# What a small helical binder needs to hold ribosomal protein L22

The target is the 50S ribosomal protein L22 from the endosymbiont GvMRE of *Glomus versiforme*; the sequence used may be a single domain of it.

Target sequence: MKKNSSSPANLIIRCRSLTISPQKMRPVVNLVRRKEIDYSLNTLRFLPQKGARILHKILQGAVKQVDKKPEKEKKNFYISQIRVDQGSIRKKLIIRAKGSANTLRQATSHLFLCLSPKEENK

Starting binder sequence: DDDDYYYDDDYYDDDDYFTDNDFYEAVMLRFMERYLENPEKMSIKELEEFFLETYEKVAKENGLPYNEKKARAYIFGRPNLLEFLEFLSQ

In silico complex, binder last:
């Protein structure tokens, strides 16, 4: 099998500090992993989760970048890799009347997204 | 469609309640997980019943009452859901 060192058709998108925890984002990501972009956009459009809204916006931006590619490379793209990494956790202190305090945590996520052209059969 | 309410969505607190919005999100997630594991294509009628079955399962798992008439009104009063099931049936 010959080595192929050229894969310029892939589109890599990294989003940092998304305002959603990995725990809430990963189930949404799992629903669209390895699915075509059109399927993913239609599916995410209907999901009520915040993670679906975030991912839908990210994929819409990715479609614009795919549309800029030469027509030879404008075939259906699919989500070949997608993962959620834990970002920083912000803490917010809420002061109660008796001087006691509650700690609120705001988790963030980093998203790695790789879009690849769907391989055509010969 | 602004996401400025960060502490409402990813807020970790030991006293969090299971809200009505949390229930619908759980049903949709479970439905999609079950749908993706199903090798057979379903008609819109089959998808409606599959969704209701999922709704009942999630309600039971969370100790919530289930009434099919109310579940249908709750779910099928959502115009986005019917459009989604039609998309999946194609």
């Amino acid at each position: 099998m010959k080595k192929n060192s050229s894969s310029p058709a892939n589109l890599i998108i990294r989003c940092r500090s998304l305002t959603i925890s990995p725990q809430k984002m990963r189930p949404v990501v799992n629903l669209v992993r390895r699915k075509e972009i059109d399927y993913s956009l239609n599916t995410l459009r209907f999901l009520p989760q915040k993670g679906a809204r975030i991912l839908h916006k990210i994929l819409q931006g990715a479609v614009k970048q795919v549309d800029k590619k030469p027509e030879k490379e404008k075939k259906n793209f699919y989500i070949s890799q997608i993962r959620v990494d834990q970002g920083s956790i912000r803490k917010k202190l809420i002061i109660r009347a008796k001087g006691s305090a509650n700690t609120l945590r705001q988790a963030t996520s980093h998203l790695f997204l790789c879009l690849s052209p769907k391989e055509e059969n010969k | 469609d602004d996401d400025d309410y960060y502490y409402d969505d990813d807020y970790y607190d030991d006293d969090d309640y299971f809200t009505d919005n949390d229930f619908y999100e759980a049903v949709m997630l479970r439905f999609m997980e079950r749908y993706l594991e199903n090798p057979e294509k379903m008609s819109i009628k089959e998808l409606e019943e599959f969704f209701l079955e999922t709704y009942e399962k999630v309600a039971k798992e969370n100790g919530l009452p289930y009434n099919e008439k109310k579940a249908r009104a709750y779910i099928f009063g959502r115009p986005n859901l019917l459009e989604f099931l039609e998309f999946l049936s194609q």

Nothing here was measured: the structures are computer models, and every effect on binding was predicted by scoring the interfaces in those models.

## 1. M28F + F84H + F87I

With M28F + F84H + F87I, the binder may well bind the target far less avidly, according to the predictions. In the starting design, the reference at this point, Met28 on the binder's first helix lay against the target's Leu47 and Pro48. On the fourth helix, Phe84 covered Thr43 and Phe46 of the target, while Phe87 sat on its Tyr39 and Asn42. The model could not place the mutant with confidence, so there are no new contacts to compare. Swapping Phe84 for the more polar histidine may have hurt, but the three mutations came together and the blame can't be divided. The reference stayed as it was.

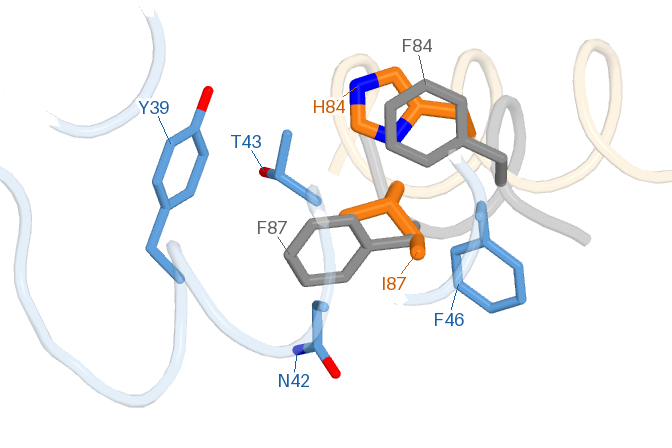
Close-up of F84H and F87I, with the old side chains in gray, the new ones in orange and the target's Tyr39, Asn42, Thr43 and Phe46 in blue. Only one of the repeated predictions is pictured each time, with dashes for its possible hydrogen bonds; some don't hold up in repeat predictions, and the text doesn't count them.

## 2. Y12F + Y24F + F84L

Honestly, the Y12F + Y24F + F84L mutant looked like a big step backward in the predictions. Tyr12, in the binder's N-terminal loop, had no steady contact with the target to begin with. Tyr24, on helix 1, rested on the target's Pro48, and Phe84 was again the residue covering Thr43 and Phe46. Once more the modelled placement was too uncertain to read. F84L keeps a greasy side chain but gives up the aromatic ring, which may matter beside Phe46; the other two mutations could equally be involved. The starting design remained the reference.

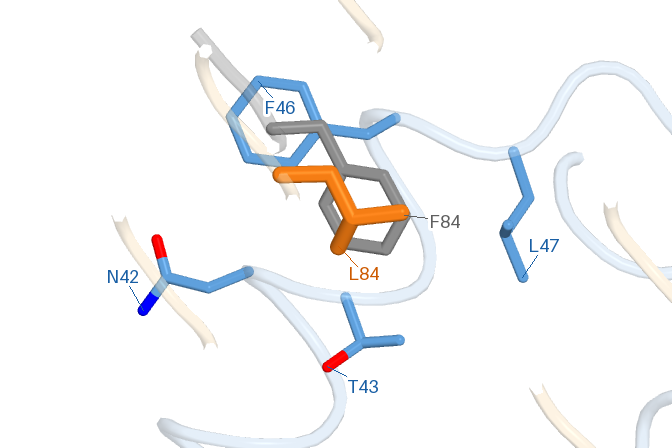
Close-up of F84L, with the target's Asn42, Thr43, Phe46 and Leu47 drawn.

## 3. L36A

In our computational screen, L36A was predicted to weaken binding. Leu36 sits toward the end of the binder's helix 1, where it packed against the target's Leu31. Alanine lost that contact and was left with only a faint brush against the target's Lys35. The likely reason is size: alanine is too short to fill the space leucine had occupied. This was a single mutation, so the loss can be pinned on position 36. The reference kept its leucine.

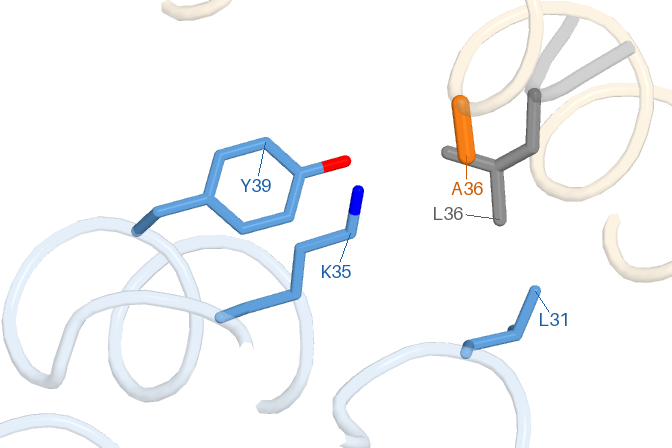
Close-up of L36A, with the target's Leu31, Lys35 and Tyr39 drawn.

## 4. D4W + N21R + M28S

With D4W + N21R + M28S, the binder may well bind the target more avidly, as the model predicts it. Trp4, in the N-terminal loop, made no steady contact, and neither had Asp4. Arg21, at the start of helix 1, used its side chain to hydrogen-bond the backbone of the target's Pro48, though it also came near the target's Arg53, a like charge. Ser28 touched Phe46 and Pro48, where Met28 had touched Leu47 and Pro48.

The whole pose shifted too. Met32 now reached the target's Thr43, Leu81 reached Phe46 and Phe84 reached Asn42, while Glu83 no longer packed against Phe46. The broader contact with the Thr43 and Phe46 region may explain the gain, but no single mutation can claim it. All three were carried forward into the new reference.

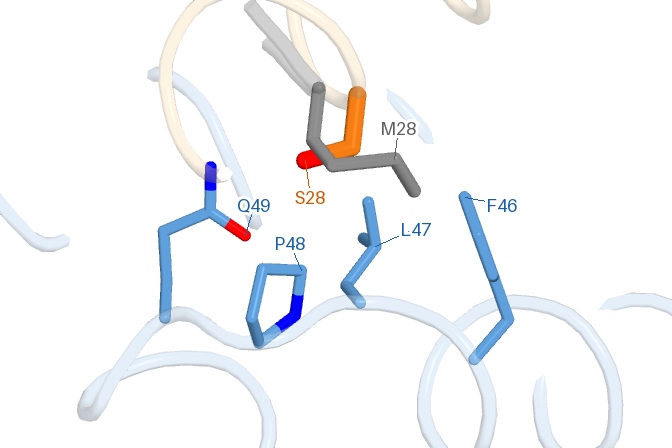
Close-up of M28S, with the target's Phe46, Leu47, Pro48 and Gln49 drawn.

## 5. F87Y

Honestly, the F87Y mutant looked like a step backward, at least as predicted. Phe87, on helix 4, packed against the target's Tyr39 and Asn42, and Tyr87 packed against the same residues after a shift in the pose. The contact list therefore doesn't explain the drop. One possibility is that the added hydroxyl put a polar group where the plain ring was better suited, since no new hydrogen bond appeared to pay for it. Phe87 stayed in the reference.

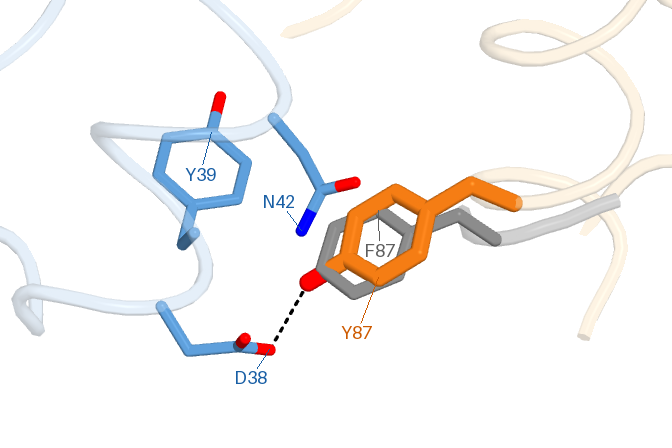
Close-up of F87Y, with the target's Asp38, Tyr39 and Asn42 drawn.

## 6. M32V

In our computational screen, M32V was predicted to strengthen binding. Met32, in the middle of the binder's helix 1, lay against the target's Leu31, Thr43 and Phe46. Val32 kept all of those contacts, the pose moved, and the neighbouring Leu36 picked up packing against the target's Lys35. Valine is smaller than methionine but still hydrophobic, so it may have let the helix settle more comfortably without giving up the greasy contact. M32V joined the reference.

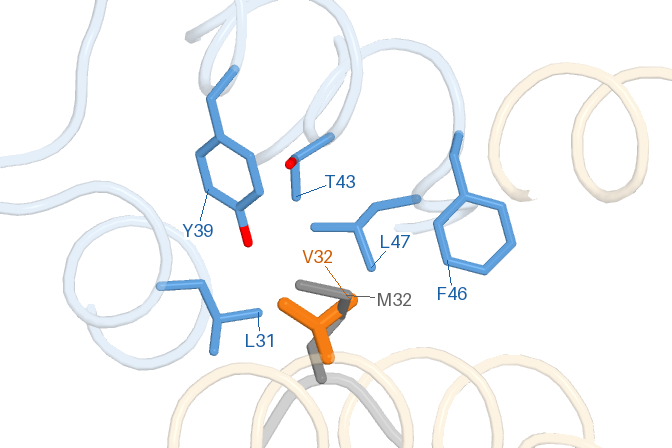
Close-up of M32V, with the target's Leu31, Tyr39, Thr43, Phe46 and Leu47 drawn.

## 7. Y24H

With Y24H, the binder may well bind the target much less avidly, if the prediction holds. Tyr24 on helix 1 rested its ring on the target's Pro48; His24 was left with only a slight touch there. Histidine has a smaller, more polar ring, which probably covers the proline less well. Unlike Y24F in the second design, this mutation was made alone, so it shows directly that position 24 is sensitive. The reference kept Tyr24.

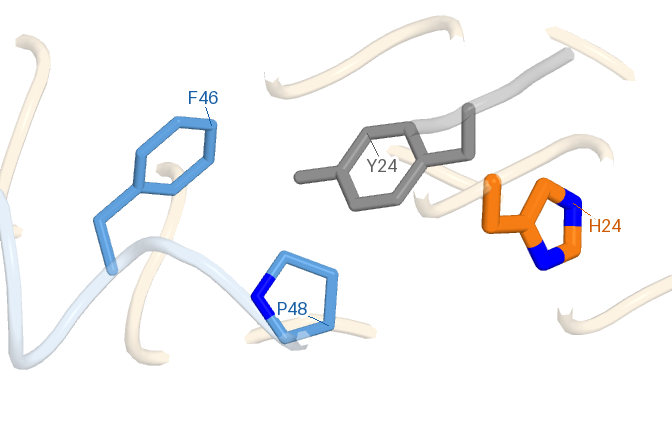
Close-up of Y24H, with the target's Phe46 and Pro48 drawn.

## 8. F31W

Honestly, the F31W mutant looked like a major step backward by prediction. Phe31 is on helix 1 and had no steady contact with the target in the reference, and the model gave no trustworthy placement for the tryptophan version. The contacts can't account for such a large loss. Tryptophan is bulkier than phenylalanine, so crowding is a reasonable guess, but only a guess. Phe31 was retained.

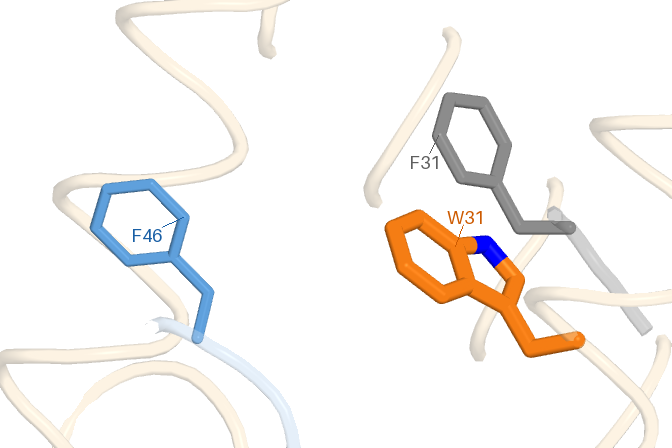
Close-up of F31W, with the target's Phe46 drawn.

## 9. L36E

In our computational screen, L36E was predicted to leave binding about unchanged. Leu36 packed against the target's Leu31, Lys35 and Tyr39. Glu36 gave up Leu31 but formed a salt bridge with Lys35 and a hydrogen bond to Tyr39, while still packing against both. Elsewhere, the binder's Tyr7 let go of the target's Leu104. The new polar contacts may roughly have paid for the lost greasy one. With no predicted gain, the reference kept Leu36.

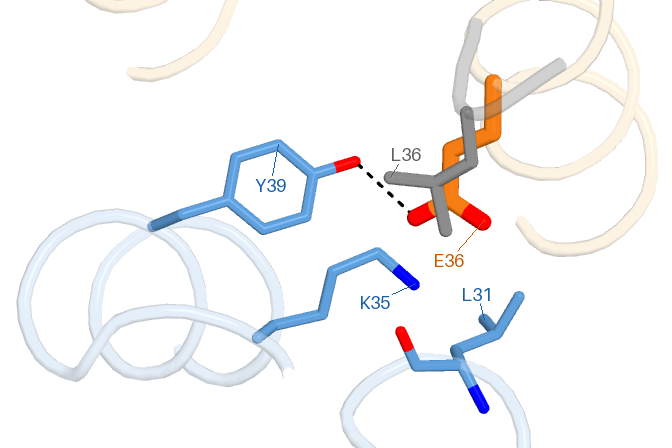
Close-up of L36E, with the target's Leu31, Lys35 and Tyr39 drawn.

## 10. L81H

With L81H, the binder may well bind the target far less avidly, the predictions suggest. Leu81, on helix 4, packed against the target's Phe46. No reliable pose came out for His81, so its contacts can't be described. Replacing a greasy side chain with a more polar one beside a phenylalanine is a plausible cause, and this was the only mutation made. Leu81 stayed.

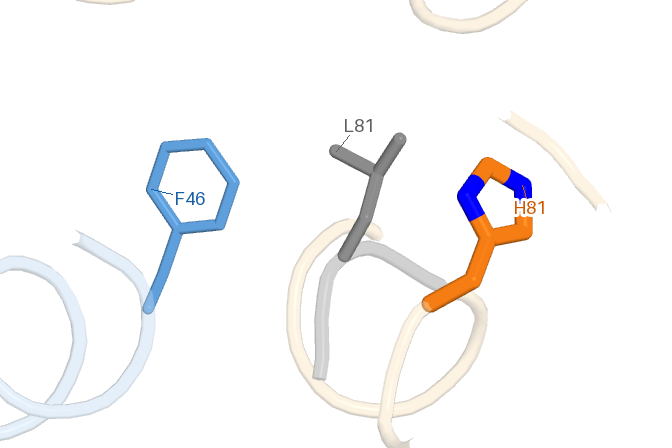
Close-up of L81H, with the variant laid onto the earlier design's pose and the target's Phe46 drawn.

## 11. D1E

Honestly, the D1E mutant looked like a wash in the predictions. Residue 1 is at the very start of the binder's loop, and neither Asp1 nor Glu1 had a steady contact with the target. Tyr7 lost its packing against the target's Leu104, as it had with L36E, again without a predicted penalty. Aspartate and glutamate carry the same charge, so a small effect away from the interface is no surprise. The reference kept Asp1.

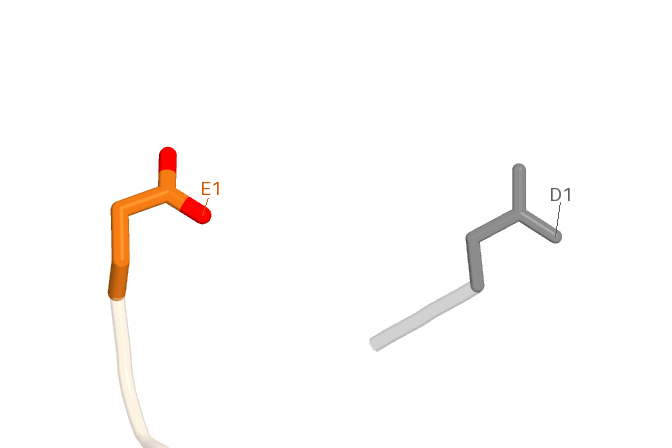
Close-up of D1E, with the old binder laid onto the new pose; no target residue is close enough to be drawn.

## 12. E25Q

In our computational screen, E25Q was predicted to leave binding about the same. Glu25, on helix 1, packed against the target's Pro48 and Gln49, and its backbone hydrogen-bonded to Gln49. Gln25 did all of this too, while the binder's Tyr11 gained contact with the target's Gln106. The side chain's negative charge therefore seems to matter little here, which fits a hydrogen bond made by the backbone. Glu25 was kept.

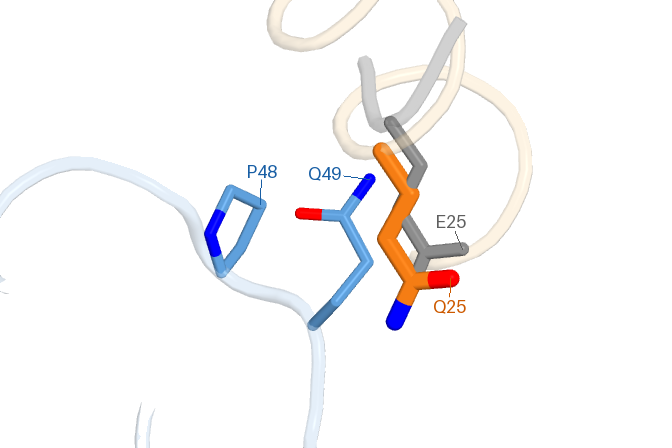
Close-up of E25Q, with the target's Pro48 and Gln49 drawn.

## 13. Y5H + V32L + L36F

With Y5H + V32L + L36F, the binder may well bind the target much less avidly, on the model's prediction. Tyr5, in the binder's loop, had packed against the target's Thr19; His5 had no steady contact. Leu32 held on to the target's Leu31 and Phe46 but exchanged Thr43 for Leu47. Phe36 touched the same Leu31, Lys35 and Tyr39 as Leu36 had.

The pose shifted, Tyr7 lost the target's Leu104, and Arg21's side chain gained a hydrogen bond to the backbone of Pro48. That bond clearly wasn't enough to rescue the prediction. The larger side chains at 32 and 36 may have crowded the helix, but the mutations weren't separated. None was adopted.

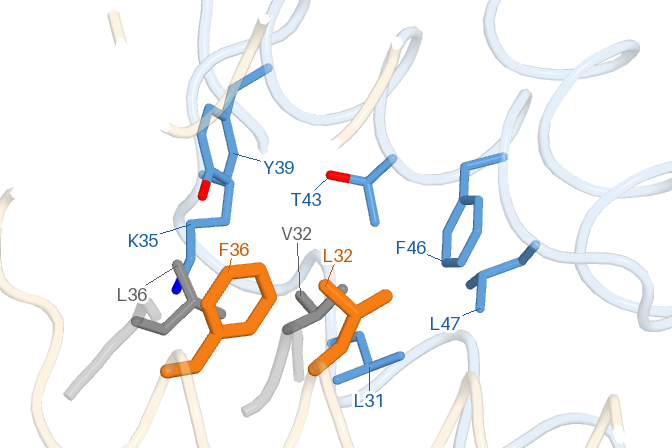
Close-up of V32L and L36F, with the target's Leu31, Lys35, Tyr39, Thr43, Phe46 and Leu47 drawn.

## 14. Y7P

Honestly, the Y7P mutant looked like a wash, going by the predictions. Tyr7, in the N-terminal loop, packed against the target's Leu104, and Pro7 made no steady contact at all. The pose shifted, and Arg21 again hydrogen-bonded to the backbone of the target's Pro48. Losing the Tyr7 contact cost little overall, so it was probably a minor part of the interface. The reference still carried Tyr7.

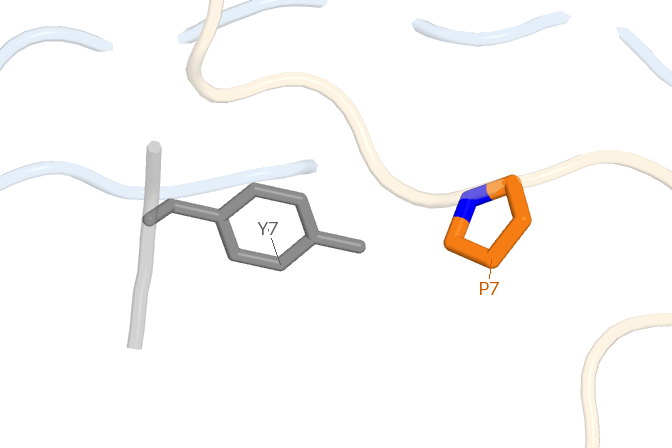
Close-up of Y7P, with the old binder laid onto the new pose; no target residue is close enough to be drawn.

## 15. D10A + S28T + F87N

In our computational screen, D10A + S28T + F87N was predicted to weaken binding severely. Asp10, in the loop, had only a light contact with the target's Ser21. Ser28 packed against Phe46 and Pro48, and Phe87 against Asp38, Tyr39 and Asn42. The mutant's pose was too uncertain to interpret. F87N trades a large aromatic ring for a small polar group, which makes it a natural suspect, but it wasn't tested alone. All three positions stayed as they were.

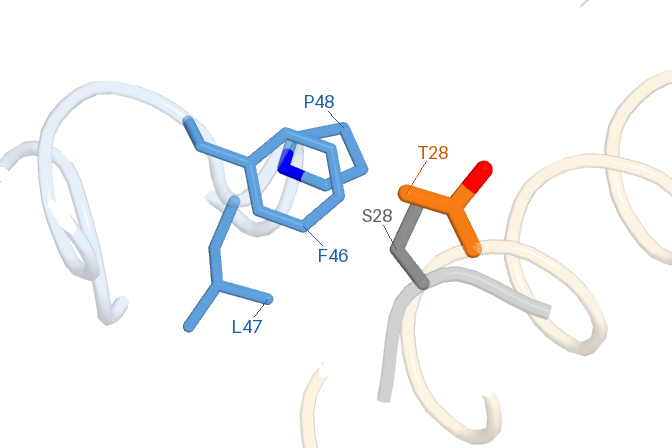
Close-up of S28T, with the variant laid onto the earlier design's pose and the target's Phe46, Leu47 and Pro48 drawn.

## 16. Y5L + F84K + F87N

With Y5L + F84K + F87N, the binder may well bind the target far less avidly, again as a prediction. Tyr5 had packed against the target's Thr19, Phe84 against Asn42, Thr43 and Phe46, and Phe87 against Asp38, Tyr39 and Asn42. No dependable placement emerged for the mutant. Two aromatic rings on helix 4 were replaced by a charged and a polar side chain, which would be expected to weaken greasy packing, though the share due to each mutation is unknown. The reference was left alone.

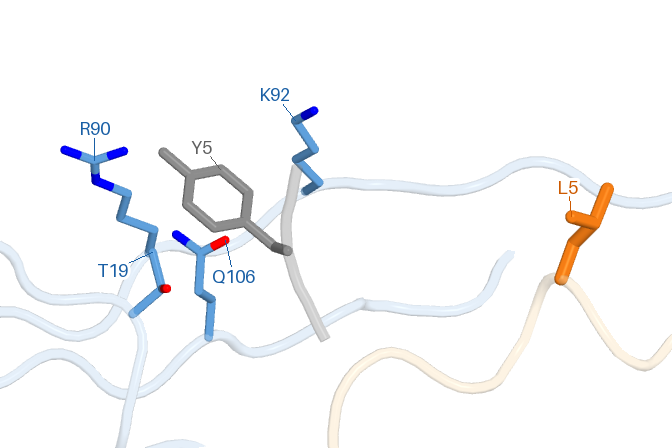
Close-up of Y5L, with the variant laid onto the earlier design's pose and the target's Thr19, Arg90, Lys92 and Gln106 drawn.

## 17. L36Q

Honestly, the L36Q mutant looked like an improvement in the predictions. Leu36 had packed against the target's Leu31, Lys35 and Tyr39. Gln36 still packed against Leu31 and Lys35, and its side chain added hydrogen bonds to the backbone of Leu31 and to Tyr39. Tyr7 lost the target's Leu104 once more.

Glutamine may suit this spot because it is long enough to keep the packing and polar enough to add hydrogen bonds, without carrying a charge. Alanine was too short, and glutamate lost the contact with Leu31. L36Q went into the reference.

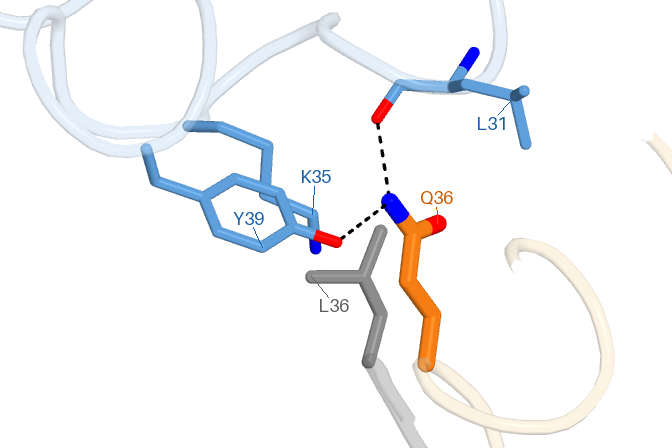
Close-up of L36Q, with the target's Leu31, Lys35 and Tyr39 drawn.

## 18. W4Y + Y7G + D8G

In our computational screen, W4Y + Y7G + D8G was predicted to leave binding about unchanged. All three residues are in the N-terminal loop, and all had only light contacts: Trp4 with the target's Lys91, Lys92 and Leu93, Tyr7 with Lys92, and Asp8 with Lys92 and Gln106. Tyr4 packed against Gln106 instead, while Gly7 and Gly8 had no steady contact. The pose shifted, and Arg21 regained its hydrogen bond to the backbone of Pro48. Such light contacts were probably worth little, although small effects could also have cancelled out. The mutations were not kept.

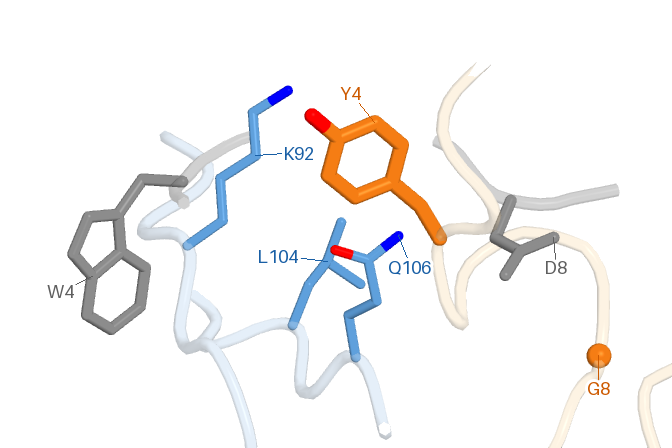
Close-up of W4Y and D8G, with the old binder laid onto the new pose and the target's Lys92, Leu104 and Gln106 drawn.

## The final design

The best design overall was the L36Q one, which carries D4W + N21R + M28S + M32V + L36Q relative to the start. Its predicted binding was far better than the starting design's, and its modelled interface was a confident one.

Final binder sequence: DDDWYYYDDDYYDDDDYFTDRDFYEAVSLRFVERYQENPEKMSIKELEEFFLETYEKVAKENGLPYNEKKARAYIFGRPNLLEFLEFLSQ

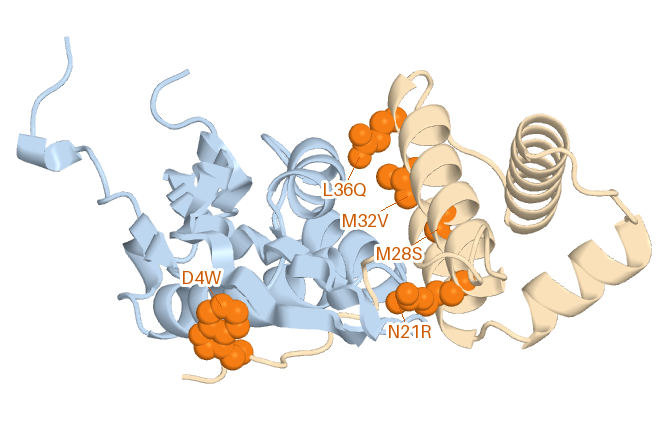
The whole final complex, with the target in pale blue, the binder in pale orange and the side chains that differ from the start shown as orange spheres.

## What this target wants from a binder

The predictions favor a greasy, well-fitted core made by the binder's helices 1 and 4 against the target's Leu31, Tyr39, Asn42, Thr43, Phe46 and Pro48.

On helix 4, keep Leu81 hydrophobic against Phe46; histidine alone was predicted to be very costly. Keep Phe87 as phenylalanine, since even tyrosine was predicted to be worse. Phe84 probably needs its aromatic ring too, but histidine, leucine and lysine were tried there only alongside other mutations.

On helix 1, Tyr24 should stay on Pro48: histidine failed alone, while phenylalanine remains unresolved. Leave Phe31 alone, because tryptophan was predicted to do badly. Position 32 favors compact, hydrophobic valine over methionine; leucine was tried only in a failed combination. Position 36 wants a side chain with reach that can also hydrogen-bond. Glutamine was favored, leucine and glutamate came out about level, and alanine was too small. Position 25 accepts glutamate or glutamine. Serine at 28 came with a gain, but its own share is unknown.

The N-terminal loop looks more forgiving, at least at positions 1 and 7. Position 5 is still open, as it changed only in failed combinations. Arg21's bond to Pro48 came and went without tracking the outcome, so it is a poor feature to design around.

Above all, avoid polar replacements where a greasy side chain meets Phe46, and be wary of extra bulk on helix 1. Polar groups look most useful at the rim, where, as with Gln36, they can hydrogen-bond without giving up the packing.